# A nanobody against cyanophage baseplate Pam3 plug gp18 domain-containing protein

## Sequences and site

Target, from Enterobacteriaceae, possibly a single domain of the protein: MIVIPLNSEPNQSLTITLDSVEHSLTIKEAGGSMVMTIVRDGKTIISNTRLLSGTLIVPYTYLEAGNFIFLTDDEEMPYYTKFDRQVLLYVSAAELEQYR

Starting nanobody (VHH): EVQLVESGGGLVQPGGSLRLSCAASGRTSLIVRMAWYRQAPGKGRELVAGILINGSTRYADSVKGRFTISRDNAKNTLYLQMNSLRPEDTAVYYCAAQGLGGFMKSGFREEAFDYWGQGTLVTVSS

Backbone model:
Amino acid sequence: MIVIPLNSEPNQSLTITLDSVEHSLTIKEAGGSMVMTIVRDGKTIISNTRLLSGTLIVPYTYLEAGNFIFLTDDEEMPYYTKFDRQVLLYVSAAELEQYR
Amino acid sequence: EVQLVESGGGLVQPGGSLRLSCAASGRTSLIVRMAWYRQAPGKGRELVAGILINGSTRYADSVKGRFTISRDNAKNTLYLQMNSLRPEDTAVYYCAAQGLGGFMKSGFREEAFDYWGQGTLVTVSS
């Protein structure tokens, strides 16, 4: 697993290599919640998708690759003012198989 | 499978200190959250302190300023430094860990933890 570094900012982007594949991650505040866009190897996987706590962020159709999970307090939703104590994780495909 | 083994409990006088250790083994790379819980005789188990994979910590109000949780990722070991101990700190202390199971809810609720140690007794008495 890899902890994805986030700033406590309402709008941020980063490029990171995960499992030897380049990813572009964009996280924005929208209407009191956070939305995420993921570009993997030049292909948009999700766009402006609302972030939830404790669920896989990328849909089932991409099961051959790793995924992302946001961890928060039980009563919290992901929100940029709390990113110092909330965590975004990348989980490899091999690691995901261990939890199926 | 993750196995957790606590050590460092014992008898100590009020005002004293103890350091608890929890050695984790097995699939420890998948642990996202660890905690110390305690259970006094005849009482329910309660959170003492917790630590998230990013290093963020949380403490019960009753132990803030006296106890410090830490994790050595290289040794897969969780620690609890307990200072200024009081008789009410007397309990069995349990190490707990949360993996990436289907219950990836945030928080330090007891039911969120998949793996538990057998406990180590701390007795604070004159």

The site spans a hydrophobic surface (target Met1, Val3, Ile69, Leu71, Val87, Leu89 and Val91), an acidic loop (Thr72 to Glu75) and a C-terminal helix bearing Gln98 and Tyr99. Initially, the binder's CDR1 and CDR3 touch both the hydrophobic surface and the helix, CDR2 covers target Val87, and CDR2 and CDR3 reach the acidic loop.

All structures and binding effects described here are computed, not measured. Numbering is sequential along each chain rather than by an antibody scheme. Each round makes replacements in the current lead, the best binder up to that point.

## The acidic loop and the helix

Round 1 tries Ser106→Thr in CDR3, and computed binding stays about level. Serine only grazes target Ser53, Thr72 and Asp74, while threonine hydrogen-bonds to the Asp74 backbone. The bond brings no evident advantage, and the starting design remains the current lead.

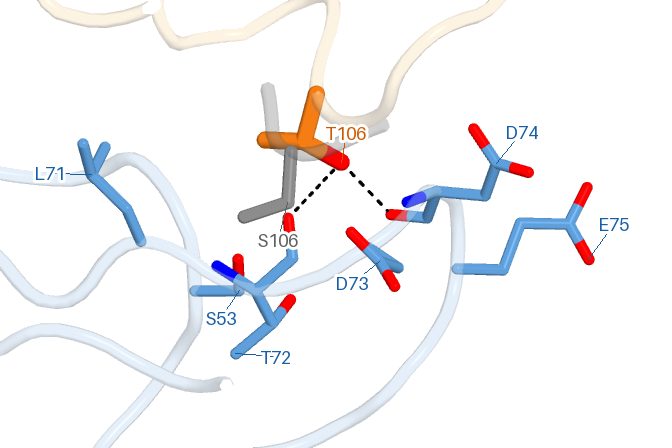
Ser106→Thr, with the old side chain in gray, the new one in orange, and target Ser53 and Leu71 to Glu75 in blue. Only one of the repeated predictions is pictured each time, with dashes for its possible hydrogen bonds; the text follows the consensus of the predictions, so the two can differ.

In round 2, Arg27→Gln in CDR1 ranks about the same and is not kept. A hydrogen bond to target Gln98 fades to a light touch, while binder Phe108 settles against target Asp73. The arginine's bond appears dispensable.

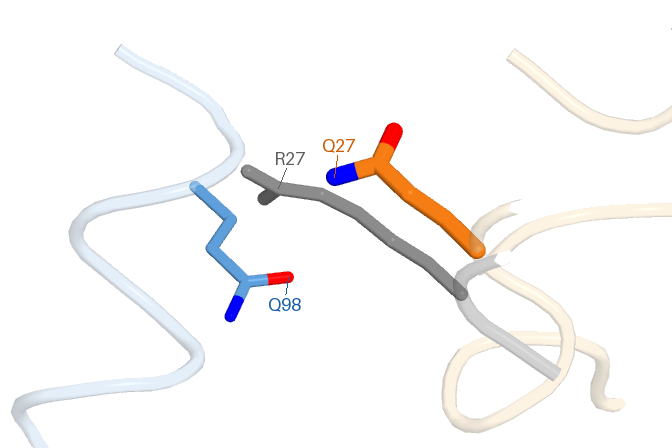
Arg27→Gln beside target Gln98.

Round 3, Phe108→Tyr in CDR3, is predicted to strengthen binding and gives a new lead. Phenylalanine has no lasting contact, whereas tyrosine brushes target Asp73 and Asp74, where its hydroxyl may suit the polar surroundings. Elsewhere, binder Arg33 gains a salt bridge to target Asp73, which may outweigh the hydrogen bonds lost from binder Arg27 and Ser56.

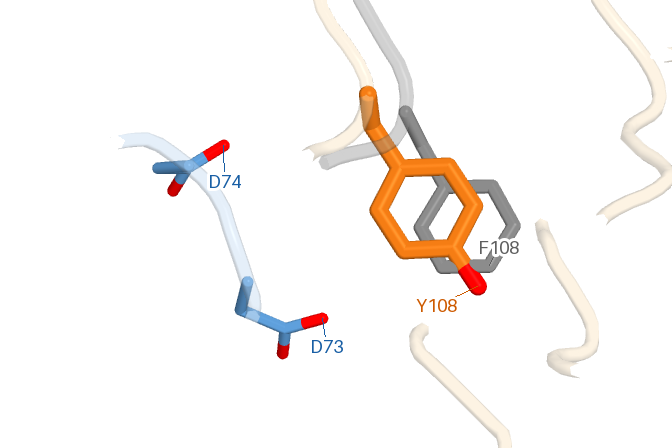
Phe108→Tyr beside target Asp73 and Asp74.

With Gly99→Ala in CDR3, round 4, computed binding goes up, and the replacement is kept. Neither residue steadily touches the target, so contacts do not explain the gain. Alanine is less flexible and may steady the base of the loop.

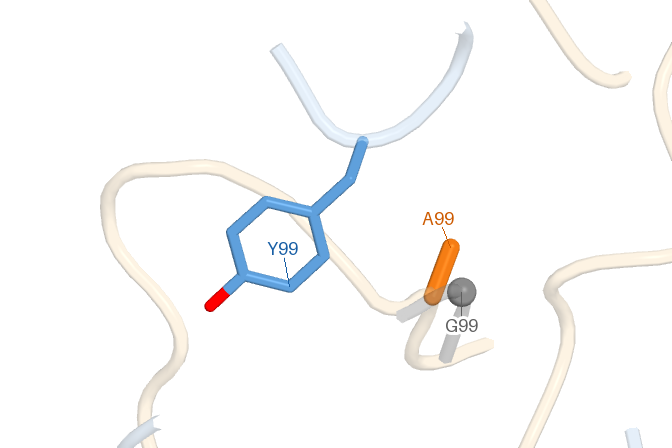
Binder Gly99→Ala, shown with target Tyr99.

Round 5 combines Arg33→Glu/Arg109→Trp, in CDR1 and CDR3, and ranks far lower. Arg33 bonds to the backbone of target Thr72 and pairs with Asp73; glutamate does neither and brings negative charge toward an acidic loop. Tryptophan trades a salt bridge with target Glu75 for contact along Leu71 to Asp73. The binder shifts, and CDR2 loses contacts with target Gln86 and Val87. Either replacement could be responsible, and both are dropped.

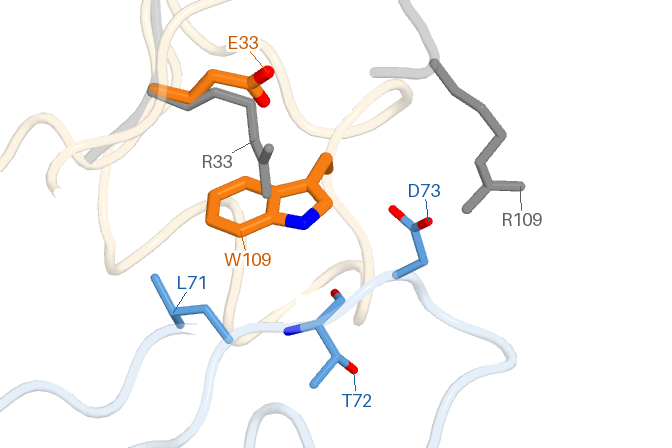
Arg33→Glu/Arg109→Trp near target Leu71, Thr72 and Asp73, with the old binder laid onto the new pose.

## The hydrophobic surface

Round 6, Val32→Asp/Gly102→Ser, is expected to reduce affinity sharply and is discarded. In CDR1, valine rests on target Met1 and Leu71, but aspartate keeps only Leu71. In CDR3, serine adds just a glancing contact with target Gly54. Placing a charge on a nonpolar surface is a plausible cost, though the pair is not separated.

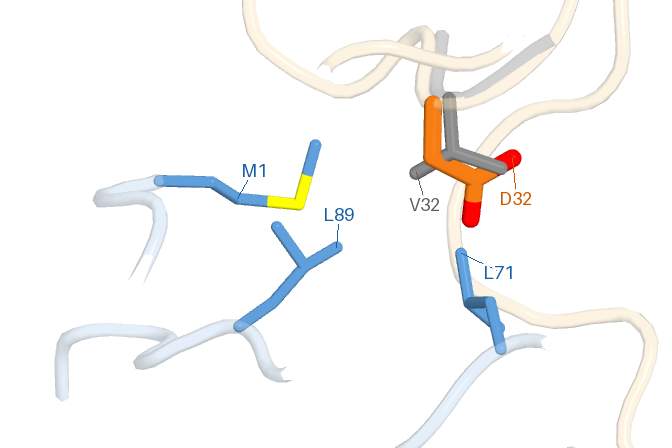
Val32→Asp among target Met1, Leu71 and Leu89.

Computed binding goes down in round 7 with Asn54→Asp in CDR2, so asparagine stays. Aspartate keeps contact with target Val87 and adds Val3, but loses the hydrogen bond to the Gln86 backbone. That bond probably needs the amide donor that aspartate lacks.

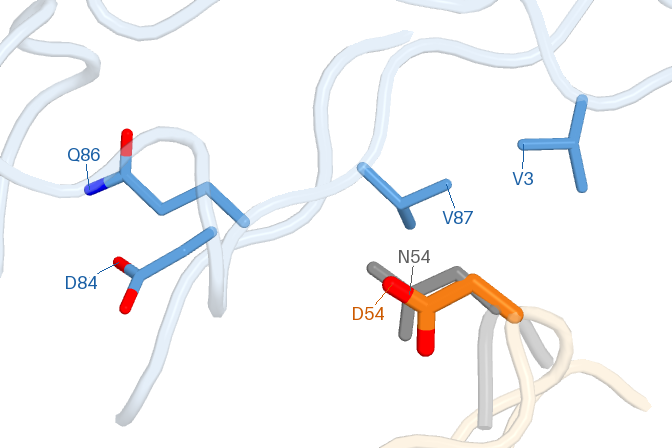
Asn54→Asp with target Val3, Asp84, Gln86 and Val87.

Round 8 tests Val32→Phe, which leaves the ranking essentially unchanged and is not adopted. The ring keeps target Leu71 and gives up Met1, which binder Leu30 picks up. Binder Ser106 gains a backbone bond to target Asp74, while binder Arg33 loses its bond to target Thr72. A larger nonpolar residue seems tolerated here.

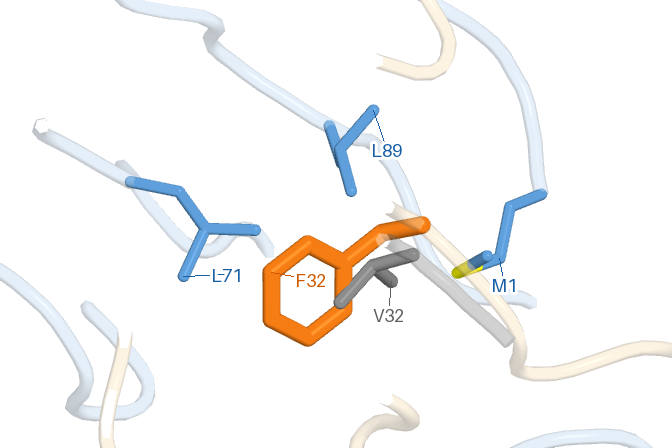
Val32→Phe among target Met1, Leu71 and Leu89.

## Around target Asp73 and Asp74

In round 9, Arg33→Thr is predicted to weaken binding greatly. The short, neutral side chain loses both target Thr72 and Asp73, and CDR2 sheds contacts with target Asp74, Gln86 and Val87. New packing by binder Phe103 and Met104 apparently cannot compensate, and the current lead stands.

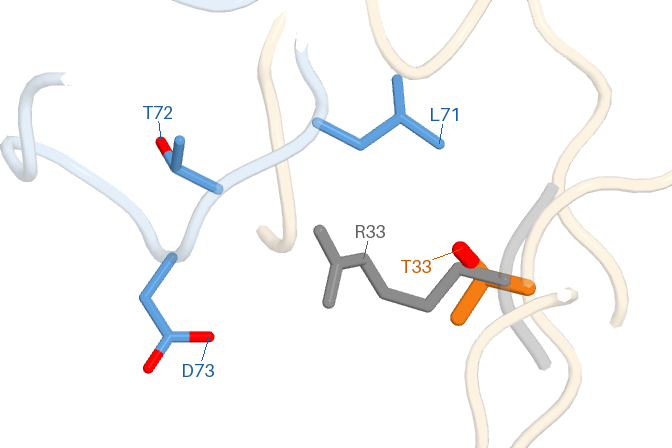
Arg33→Thr near target Leu71, Thr72 and Asp73.

Round 10, Arg58→Gly/Met104→Leu, ranks far lower and is set aside. Glycine in CDR2 gives up salt bridges to target Asp73 and Asp74. In CDR3, methionine lies against target Gly54 and Leu71, whereas the branched leucine only skims Gly54. Lost charge pairing and lost packing may both contribute.

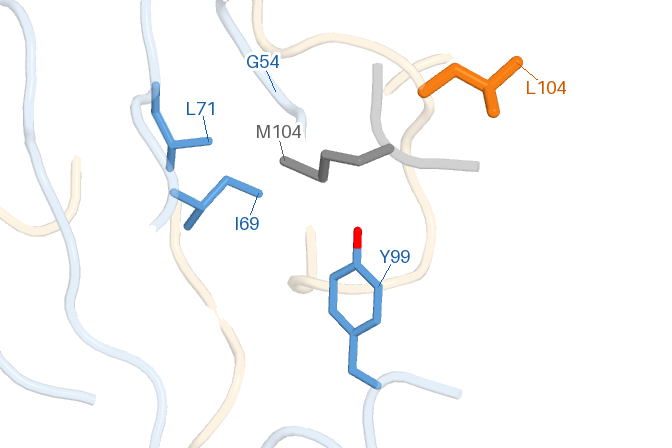
Met104→Leu with target Gly54, Ile69, Leu71 and Tyr99.

Round 11 brings Gly107→Asn in CDR3, and computed binding goes down. Glycine touches the acidic loop only lightly in the current lead, while asparagine presses against target Asp74 and Glu75 and hydrogen-bonds to the latter. These added contacts do not explain the decline. Glycine, which is retained, may allow a backbone shape that asparagine strains.

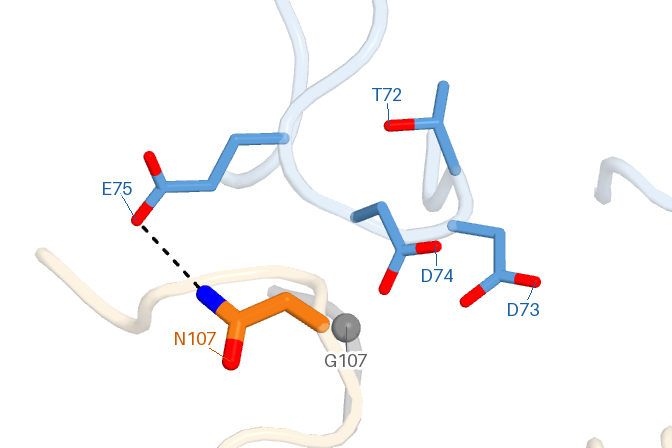
Gly107→Asn beside target Thr72 to Glu75.

## CDR1 and the target's termini

Ile31→Glu, in round 12, is expected to reduce affinity markedly and is dropped. Isoleucine merely grazes target Met1, and glutamate has no stable partner. Binder Leu30 and Tyr108 also lose contact with target Gln98 and Asp73, respectively. The direct contact seems too slight to explain the drop; isoleucine may support the shape of CDR1, or the acidic target may disfavor the added charge.

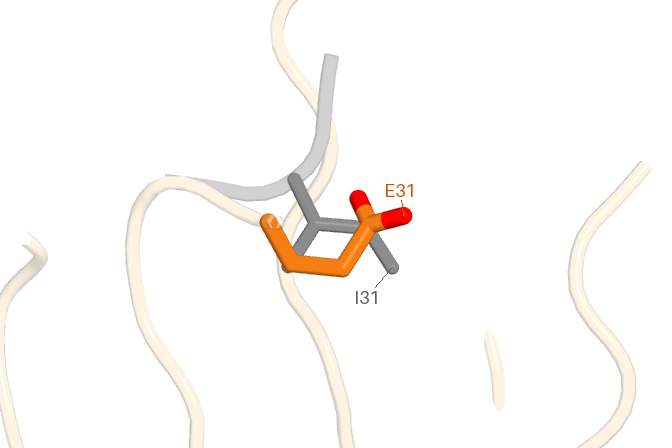
Ile31→Glu, with no target residue close enough to draw.

Round 13 tries Leu30→Pro, which ranks far below the current lead. Contact moves from target Gln98 to Met1 and Tyr99. Binder Ser29 also meets target Tyr99, but binder Gly101 loses its backbone hydrogen bond to that residue. Proline's constrained backbone may distort CDR1, and it is not kept.

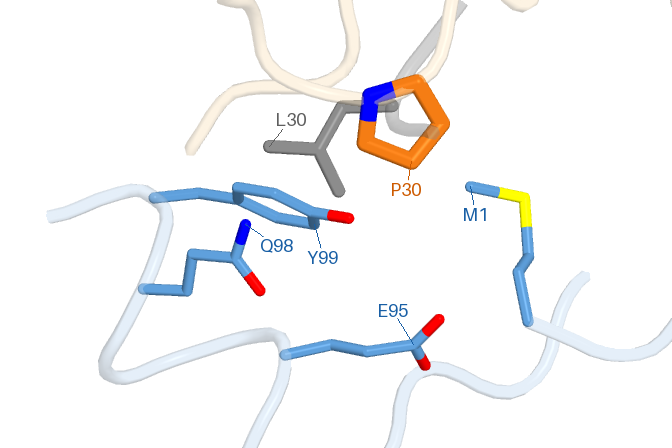
Leu30→Pro with target Met1, Glu95, Gln98 and Tyr99.

## Side chains facing the acidic loop

In round 14, Arg33→Lys sends computed binding steeply down, so arginine stays. Lysine keeps the positive charge but holds neither target Thr72 nor Asp73, and binder Leu52 and Gly101 lose contacts too. Together with the threonine result, this suggests that the position needs arginine's reach and multiple hydrogen-bond donors as well as its charge.

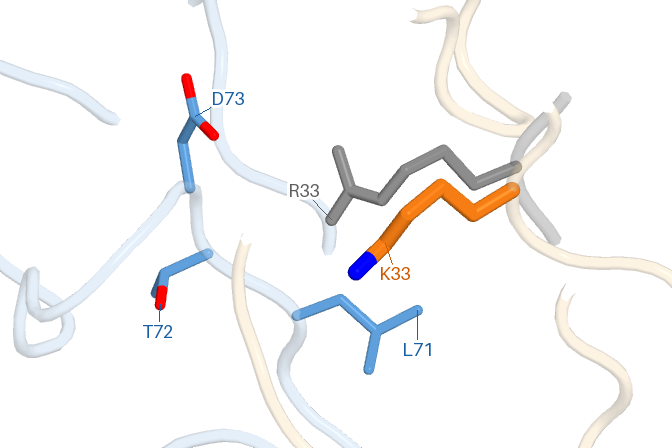
Arg33→Lys near target Leu71, Thr72 and Asp73.

Round 15, Tyr108→Lys, is predicted to weaken binding and is not carried forward. Tyrosine rests against target Asp73 in the current lead, while lysine just reaches Glu75. The binder shifts, gaining CDR3 packing but losing CDR2 contacts with target Asp74, Gln86 and Val87. A ring seems to suit this position better than a flexible positive charge.

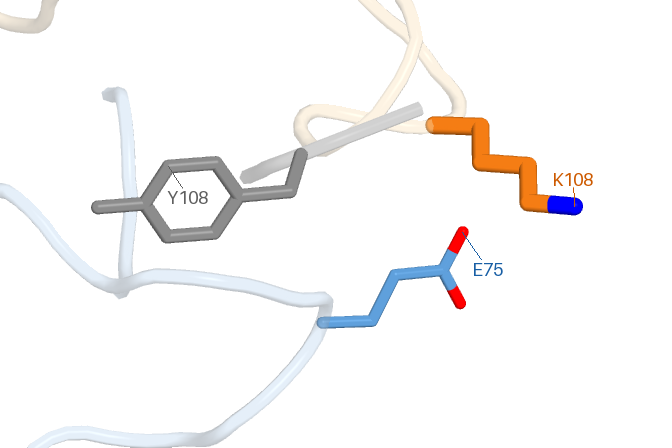
Tyr108→Lys near target Glu75, with the old binder laid onto the new pose.

## From the helix to the acidic loop

Round 16 introduces Leu100→Phe/Gly102→Pro in CDR3. The pair is expected to enhance affinity and joins the current lead. Phenylalanine keeps leucine's contacts with target Ile69, Val91 and Tyr99, adds Met1, Leu56 and Leu96, and bonds to Tyr99 through its backbone. Proline sits against target Leu56 and Tyr99, where glycine only brushes Tyr99. Binder Arg27 also regains its bond to target Gln98, while binder Gly101 loses its own to target Tyr99. Fuller hydrophobic packing and a stiffer loop may both help, but neither replacement is tested alone.

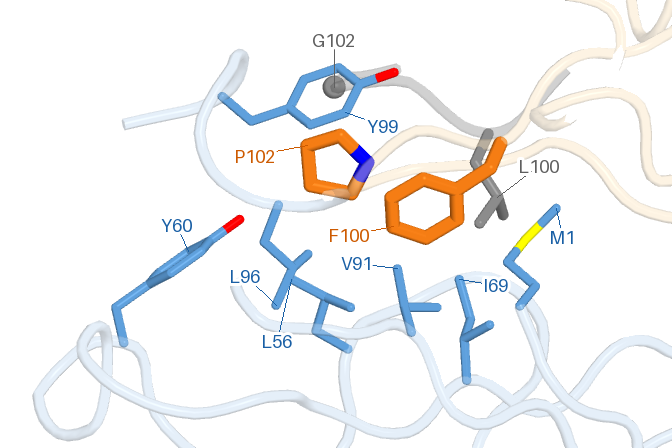
Leu100→Phe/Gly102→Pro with target Met1, Leu56, Ile69, Val91, Leu96 and Tyr99.

With Leu30→Ser/Ser106→Thr in round 17, computed binding goes up, and both are kept. Leu30 by now only skims target Met1, Gln98 and Tyr99, and serine retains just the light touch on Met1. Thr106 preserves a hydrogen bond to target Ser53, packs against Leu71 instead of Asp74, and bonds to the backbone of Thr72 and Asp74. Binder Arg33 regains its salt bridge with target Asp73. Since Ser106→Thr alone makes little difference in round 1, the gain may come from Ser30, from the combination or from the altered CDR3 setting.

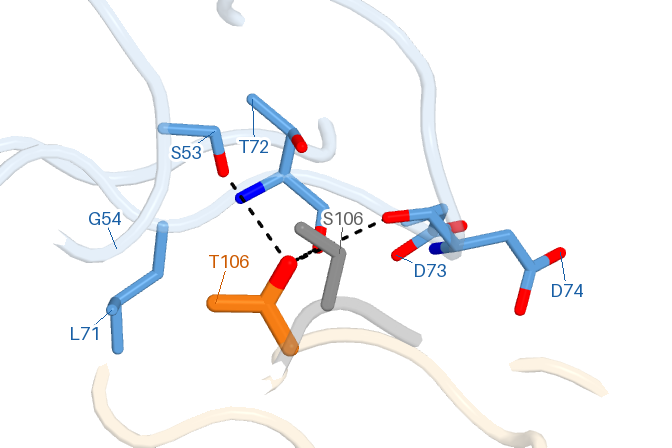
Ser106→Thr with target Ser53, Gly54 and Leu71 to Asp74.

## The whole interface

The best design carries Leu30→Ser/Gly99→Ala/Leu100→Phe/Gly102→Pro/Ser106→Thr/Phe108→Tyr. It ranks far higher than the start, and its interface is predicted with confidence.

Final sequence: EVQLVESGGGLVQPGGSLRLSCAASGRTSSIVRMAWYRQAPGKGRELVAGILINGSTRYADSVKGRFTISRDNAKNTLYLQMNSLRPEDTAVYYCAAQAFGPFMKTGYREEAFDYWGQGTLVTVSS

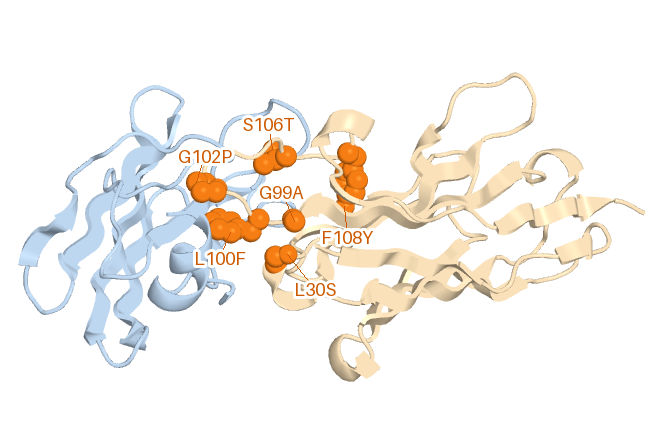
The final complex, with the target pale blue, the binder pale orange and side chains that differ from the start as orange spheres.

At the target's acidic loop, the predictions favor arginine at binder position 33, where neither lysine nor threonine substitutes. Binder Arg58 and Arg109 supply further salt bridges, although each is changed only as part of a pair. Nearby, the favored binder has tyrosine at 108, glycine at 107 and a small hydroxyl side chain at 106.

Across the hydrophobic surface and helix, the predictions favor binder Phe100 together with Pro102, alongside alanine at 99. Nonpolar binder residues at 32, 52, 53 and 104 complete the packing, and Asn54 offers an amide to the target backbone. The changes to avoid are acidic residues at binder positions 31 and 54, and probably at 32 and 33, along with proline at 30, asparagine at 107 and lysine at 108.